Substitutions in a nanobody against a hemipteran PX domain-containing protein

The target was a PX domain-containing protein from Hemiptera, possibly a single domain of it: MSELCIPSYRLVQDSKPHYVYSVEVMNDCAQQRVEKRYSAFHSLHRELRKNFTTPAFPPKRVRCSQPKVLEQRRLGLERYLQTMMKFGPSRTQVLAFFRTSYNYRFSQK

The starting binder was a nanobody, numbered here sequentially along its chain: QVQLVETGGGLVQPGGSLRLSCTASGFTSFGYFSTWYRQAPGKQRELVAVINSGKGSTNYTDSVRGRFTISRDNTKNMVYLQMNSLKPEDTAVYYCNVGVSDSWGQGTQVTVSS

This is the structural model for those sequences.
């Protein structure tokens, strides 16, 4: 069995401030937490839709610094990925994106 | 910094019951998933049970469904595994996980033997 959630987001203060979303992924062998910004999820969506029918992907809206918009995006990304996790081939691609499906082990380089 | 302590294992006869406990310390909150894994000698670690902290939903590997029950007490930062109708095939070291991957305890041995 495999499950995924996006419990939170935070502001990253580096050379260009941006929000990242915390993704928790659990599979048969391991549990991982990975942070990704919106553009990374959008890239995953573009790859998935090449081979699969996808649910609606959260829109790229300006002014996403508002808490209401960030929370709506968090929930939308979570729902989207949980839906894609229900089908084996798309689940494999989602897990590969978060580096959990590759070998189902903790020994990553 | 994160410490996980599994307790409640032991030697039981087939058909018996055990309740495992997982105490977690050294972090501010549990992750979203709390899980029990087990590892038998010579085998890879396998998932046994999972509980979702937000929704409280549970899932189990097929070999334990209907016999094992995972639960979580958020006020005490504890995770439990109630194991009923134990079989020799359930013999393993049991591990909990309450956060992001690299935090494992020593586990607790469960031996089911007549």
């Amino acid at each position: 069995m495999s499950e995924l959630c996006i419990p939170s987001y935070r502001l990253v203060q580096d050379s260009k401030p941006h929000y990242v979303y915390s993704v928790e992924v659990m599979n048969d062998c391991a549990q991982q937490r990975v942070e990704k910004r919106y553009s990374a999820f959008h890239s995953l969506h573009r790859e998935l839709r090449k081979n699969f029918t996808t649910p609606a992907f959260p829109p790229k809206r300006v002014r996403c610094s508002q808490p209401k918009v960030l929370e709506q995006r968090r929930l939308g990304l979570e729902r989207y990925l949980q839906t894609m996790m229900k089908f084996g081939p798309s689940r494999t691609q989602v897990l590969a994106f978060f580096r959990t499906s590759y070998n189902y082990r903790f020994s990553q380089k | 910094q994160v410490q996980l302590v599994e307790t409640g294992g032991g030697l039981v006869q087939p058909g018996g019951s055990l309740r495992l406990s997982c105490t977690a310390s050294g972090f501010t909150s549990f992750g979203y998933f709390s899980t029990w894994y087990r590892q038998a000698p010579g085998k890879q670690r396998e998932l046994v049970a999972v509980i979702n902290s937000g929704k409280g939903s549970t899932n189990y590997t097929d070999s334990v469904r209907g016999r094992f029950t995972i639960s979580r007490d958020n006020t005490k930062n504890m995770v439990y595994l109630q194991m009923n109708s134990l079989k020799p095939e359930d013999t393993a070291v049991y591990y909990c996980n309450v956060g992001v991957s690299d935090s494992w305890g020593q586990g607790t041995q469960v031996t089911v033997s007549s």

All structures and effects on binding were computational predictions, and none was checked by experiment.

The first trial changed F to E at position 30 and Y to G at position 32, both in the binder's CDR1, and the variant ranked higher. Position 30 had no persistent contact with the target in either form. Y32 had rested against target C5 and made a backbone hydrogen bond to E24, whereas glycine only grazed C5, P7 and E24. The neighboring binder residue F33 now made a backbone bond to E24. A more flexible loop may have settled better on the target, though neither substitution was tested separately here. This variant became the parent sequence.

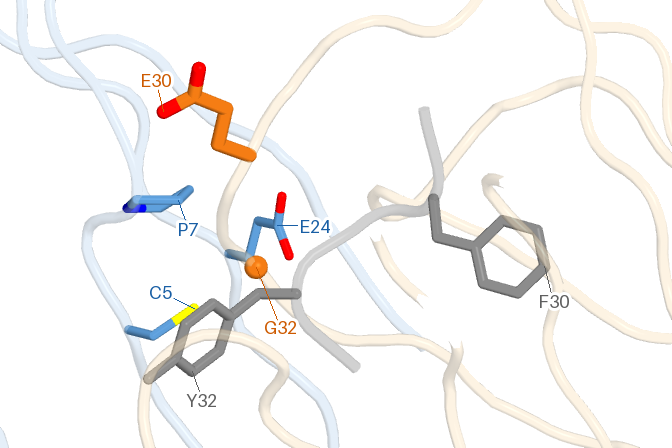
Y to G at position 32 and F to E at position 30 are shown with target C5, P7 and E24, with old side chains in gray, new ones in orange and target residues in blue. Here and below, any dashes link polar atoms that lie close in one sampled model; the text goes by what most predictions agree on, which may be fewer bonds.

The second trial, G to Y at position 99 in CDR3, scored above the parent sequence. Glycine had only brushed target E24 and R33. Tyrosine lay against R33 and made a backbone hydrogen bond to it, while binder W104 gained contact with target Q31. An aromatic ring is a good partner for the long side chain of arginine, which may explain the gain. Y99 was carried forward.

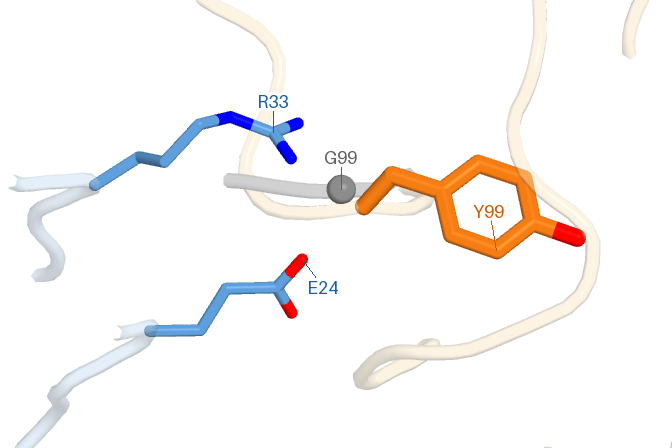
G to Y at position 99 is shown with target E24 and R33.

The third trial combined F to I at position 33, Y to N at position 99 and V to G at position 100. It ranked far lower, and no reliable binding pose emerged. In the parent sequence, F33 covered E3, L4, C5, E24 and M26 on the target's strands, Y99 lay against R33, and V100 touched E24, Q31, Q32 and R33. All three side chains shrank at once, so the loss could not be assigned to any one. The substitutions were discarded.

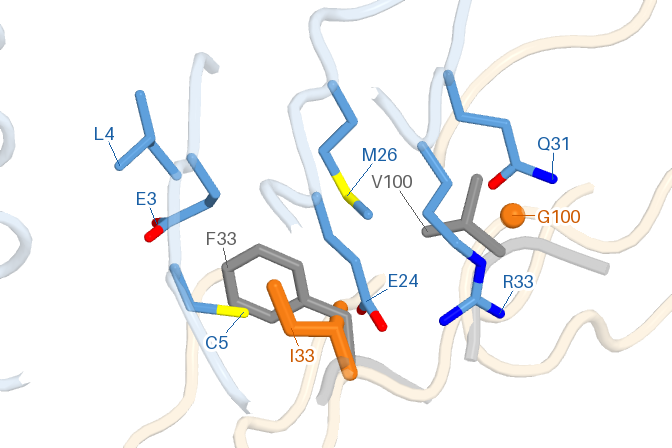
F to I at position 33 and V to G at position 100 are overlaid on the parent pose, with target residues including C5, E24, M26 and R33.

In the fourth trial, G to I at position 31 and F to R at position 33 were together expected to hurt binding severely. The variant had no dependable pose and was dropped. G31 had lightly touched target P7, so isoleucine added bulk close to that loop. Arginine placed a flexible, charged group where a flat ring had covered target L4, C5 and M26. Either could have been responsible.

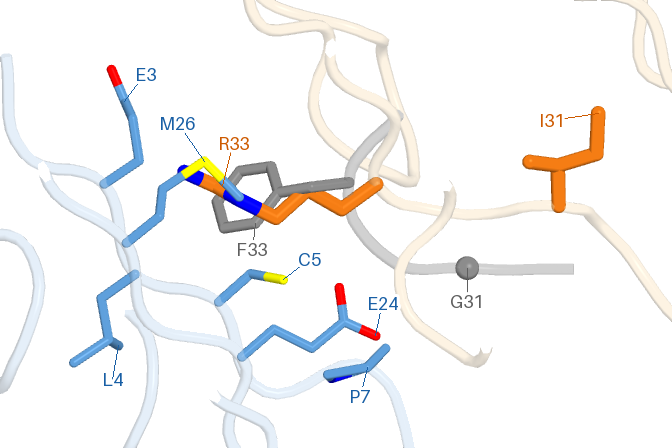
F to R at position 33 and G to I at position 31 are overlaid on the parent pose, with target residues including L4, C5, P7 and M26.

The fifth trial changed S to G at position 101 in CDR3 and scored far below the parent sequence, which was kept. Serine had made only glancing contact with target Q31 and R33, and glycine made no lasting contact. Elsewhere, binder T35 left target M26 and took over the hydrogen bond to Q31 from binder Y37, which shifted to target C29. These changes did not clearly explain so large a loss, though glycine may have loosened the loop.

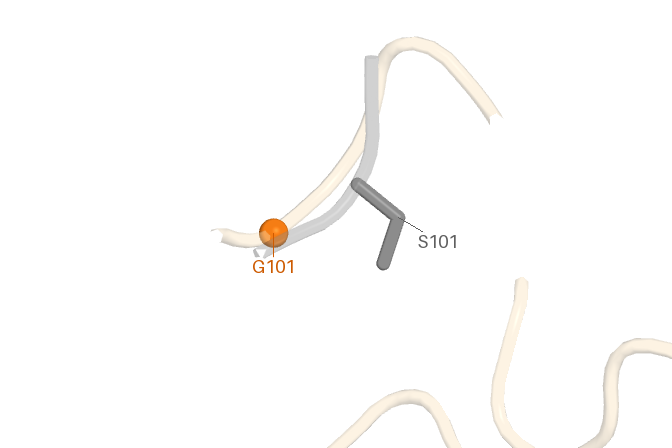
S to G at position 101 is shown, with no target residue near enough to be drawn.

With V to H at position 100, the sixth trial ranked far lower and was set aside. Valine had nestled among target E24, Q31, Q32 and R33, but histidine kept only R33. Binder Y37 again ceded Q31 to T35, turning toward target N27 and C29, and binder V50 lost contact with target E3. The larger, polar ring probably fitted poorly in a space that suited a compact side chain.

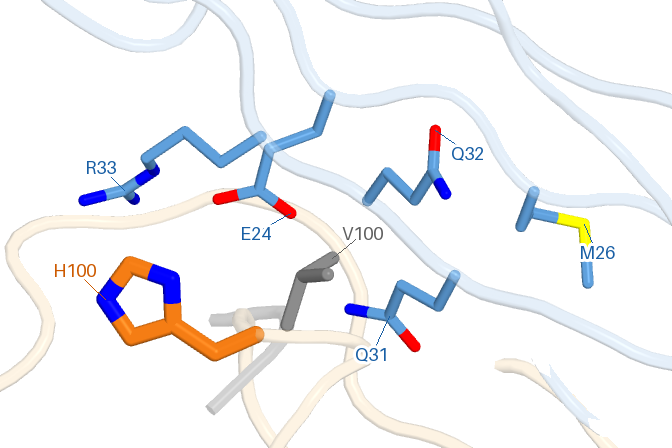
V to H at position 100 is shown with target E24, M26, Q31, Q32 and R33.

The seventh trial introduced G to N at position 32, N to F at position 59 and S to L at position 101. The variant scored far below the parent sequence, could not be placed reliably on the target, and was not retained. N59, in CDR2, had touched target M1 and hydrogen-bonded to E3, a bond that a phenylalanine side chain cannot make. The other substitutions enlarged residues that had only skimmed the target. Lost bonding and crowding were both plausible causes.

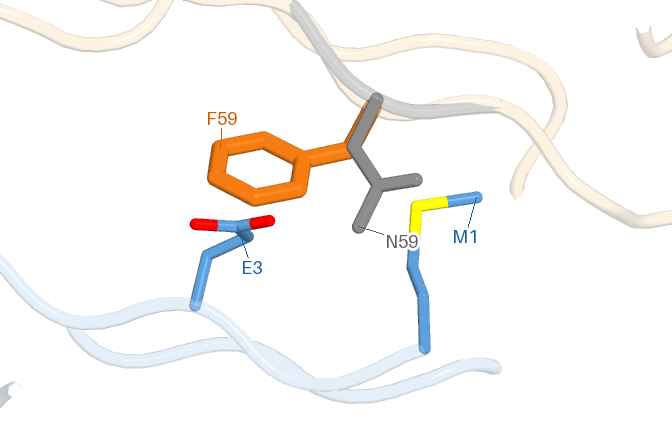
N to F at position 59 is overlaid on the parent pose, with target M1 and E3.

The eighth trial changed Y to N at position 99, V to G at position 100 and S to T at position 101, and was expected to help binding. Position 99 traded its contacts with target R33 for packing and a hydrogen bond with E24, whose carboxylate suits an amide donor. G100 gave up valine's packing but bonded backbone to backbone with R33. T101 had no persistent contact. Binder F33 and T35 gained hydrogen bonds to target Q31, while T35 left M26 and binder Y37 moved from Q31 to the backbone of N27.

The three substitutions entered the parent sequence together, with no separate credit for any. Because N99 and G100 were tolerated here, the loss of F33 became the likelier cause of the third trial's result, although position 101 also differed.

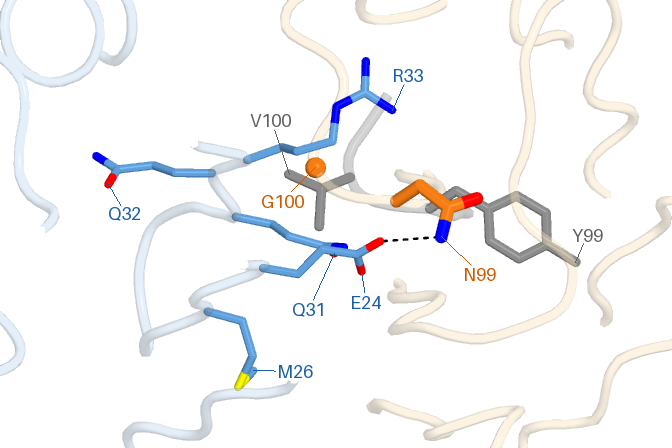
V to G at position 100 and Y to N at position 99 are shown with target E24, M26, Q31, Q32 and R33.

The ninth trial altered CDR1 with F to S at position 27, S to L at position 29 and G to R at position 31. It ranked lower and was not adopted. Position 27 lost a faint contact with target R33, and position 29 lost similar ones with P7 and S8. R31 reached further than glycine, lying against target P7, hydrogen-bonding to its backbone and forming a salt bridge with E71. It also approached the positive charge of target R74. That repulsion, or the other substitutions, may have outweighed the new contacts.

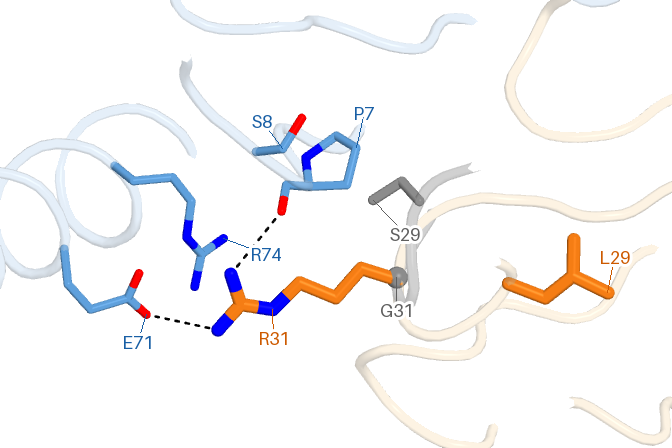
G to R at position 31 and S to L at position 29 are shown with target P7, S8, E71 and R74.

The tenth trial, F to P at position 27, G to A at position 31 and F to N at position 33, scored far below the parent sequence. No convincing pose was found, and the variant was dropped. Asparagine could hardly reproduce the broad contact of F33 across target E3, L4, C5, E24 and M26. Proline and alanine also restricted the loop's backbone at lightly contacting positions, so the cause remained uncertain.

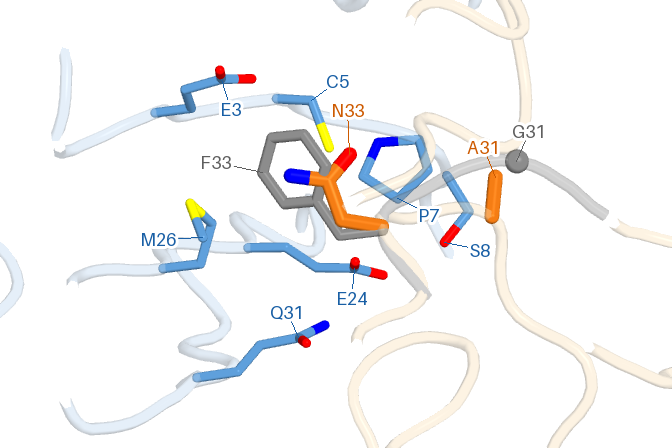
F to N at position 33 and G to A at position 31 are overlaid on the parent pose, with target residues including C5, P7, E24 and M26.

The eleventh trial restored the starting residue with G to Y at position 32 and ranked far lower, without a reliable pose. Glycine, which lay just within reach of target C5, P7 and E24, was kept. Tyrosine had been accommodated in the starting design, so bulk alone was an incomplete explanation. The changes since made at position 30 and in CDR3 may have left the loop more dependent on glycine.

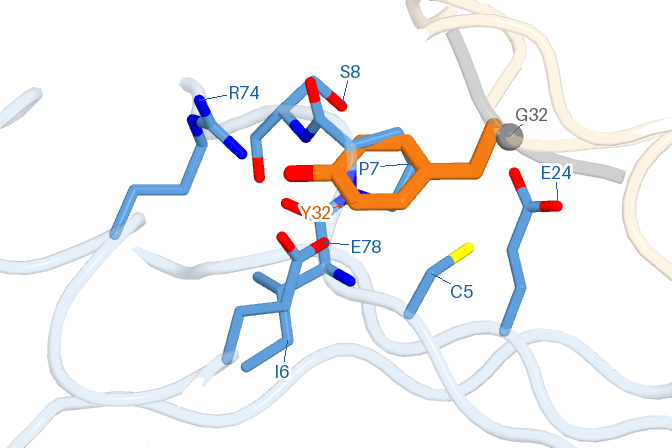
G to Y at position 32 is overlaid on the parent pose, with target residues including C5, P7 and E24.

In the twelfth trial, G to M at position 31 and N to M at position 59 were expected to hurt binding greatly. The complex could not be modeled with confidence, and neither was kept. G31 had skimmed target P7 and E24, and N59 had rested on target M1. Long, nonpolar side chains may have crowded either site, but their effects were not separated.

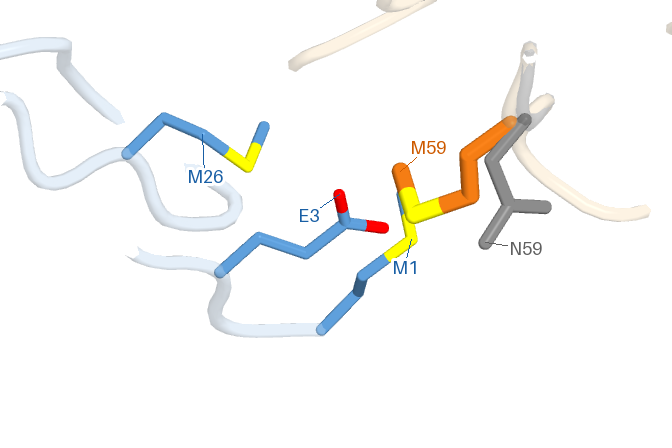
N to M at position 59 is overlaid on the parent pose, with target M1, E3 and M26.

The thirteenth trial, G to D at position 100, scored far below the parent sequence and gave no dependable pose. Glycine, with its backbone bond to target R33, stayed in place. Although that arginine might seem a good partner for aspartate, target E24 also bordered the site. Repulsion from E24, or the cost of partly burying a charge, could have accounted for the loss.

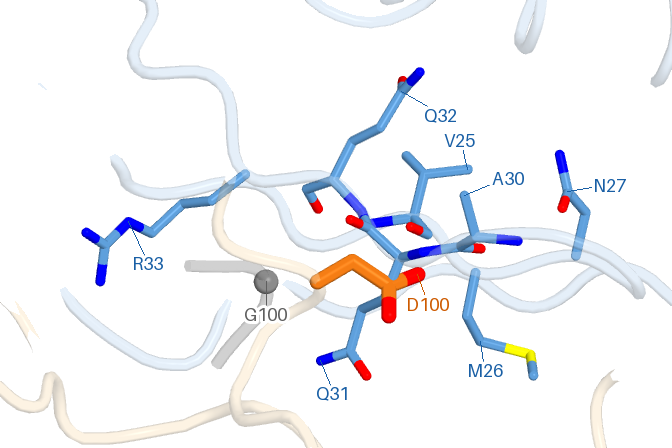
G to D at position 100 is overlaid on the parent pose, with target residues including M26, Q31, Q32 and R33.

The fourteenth trial changed G to V at position 100, and the variant ranked higher. Valine gave up the backbone bond to target R33 but regained its packing against E24, Q31, Q32 and R33. Binder T35 returned to target M26, and the hydrogen bonding to Q31 passed from binder F33 and T35 back to Y37, which left N27. A compact, uncharged side chain apparently filled this site best, suggesting that the eighth trial had gained despite its glycine. V100 rejoined the parent sequence.

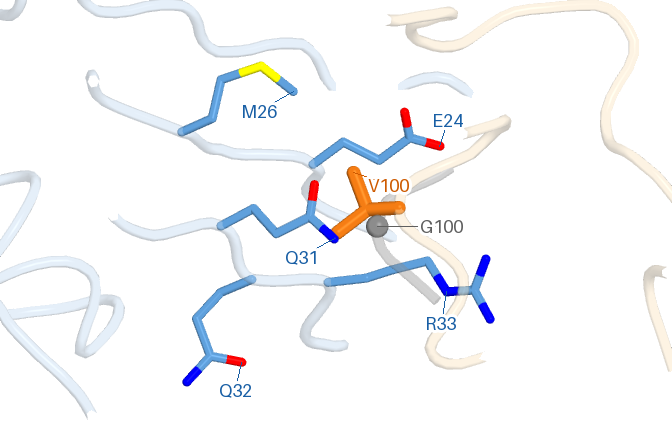
G to V at position 100 is shown with target E24, M26, Q31, Q32 and R33.

The fifteenth trial paired G to V at position 32 with K to S at position 55. It ranked far lower, lacked a reliable pose and was discarded. K55, in CDR2, had formed a salt bridge with E78 and a hydrogen bond with Q82 on a helical part of the target. Serine has neither the charge nor the reach of lysine. However, valine also displaced the glycine beside target C5, P7 and E24, so the importance of K55 was not isolated.

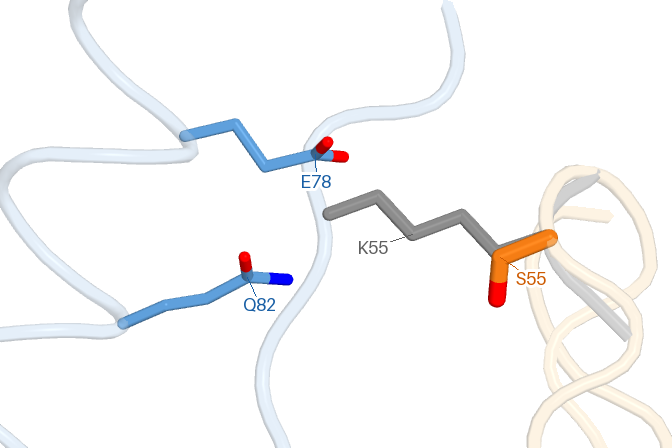
K to S at position 55 is overlaid on the parent pose, with target E78 and Q82.

The sixteenth trial changed F to Y at position 33 and N to D at position 97. It scored far below the parent sequence and was not retained. The binder adopted a different pose, in which Y33 left the target's strands to lie against T53, T54, P55, T83 and F87 and hydrogen-bond to the backbone of T53. Position 97, previously just touching target Q31, formed a salt bridge with R79. Either the added hydroxyl or the new charge may have disfavored the original site.

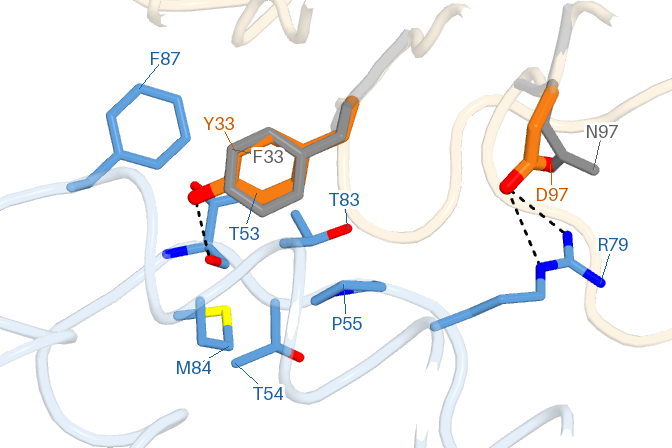
F to Y at position 33 and N to D at position 97 are shown with the old binder overlaid on the new pose, beside target residues including T53, P55, R79 and F87.

The best design came from the fourteenth trial and ranked far higher than the start, with a confidently predicted interface. Its net substitutions were F to E at position 30, Y to G at position 32, G to N at position 99 and S to T at position 101.

Its sequence was: QVQLVETGGGLVQPGGSLRLSCTASGFTSEGGFSTWYRQAPGKQRELVAVINSGKGSTNYTDSVRGRFTISRDNTKNMVYLQMNSLKPEDTAVYYCNVNVTDSWGQGTQVTVSS

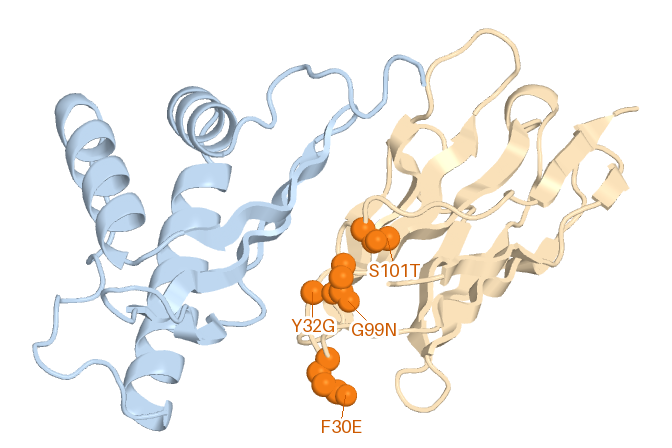
The final complex is shown with the target in pale blue, the binder in pale orange and the side chains that differ from the start as orange spheres.

The predictions favored a binder that covered the target's strands with phenylalanine at position 33, over E3, L4, C5, E24 and M26, and with compact, nonpolar valine at position 100, among E24 and Q31 to R33. Binder T35, L47 and V50 added packing around target M26, while Y37 and W104 met Q31, though these were never varied. Polar partners completed the modeled interface: binder N99 for target E24, N59 for E3, and positively charged K55 for E78 and Q82. Glycine was preferred at position 32 and apparently at 31, and serine or threonine was accommodated at 101.

The clearest substitutions to avoid, each predicted to hurt on its own, were histidine or aspartate at position 100, glycine at 101 and tyrosine at 32 in the redesigned binder. Every variant replacing F33, G31, K55 or N59 also ranked lower, although always in combination with other substitutions.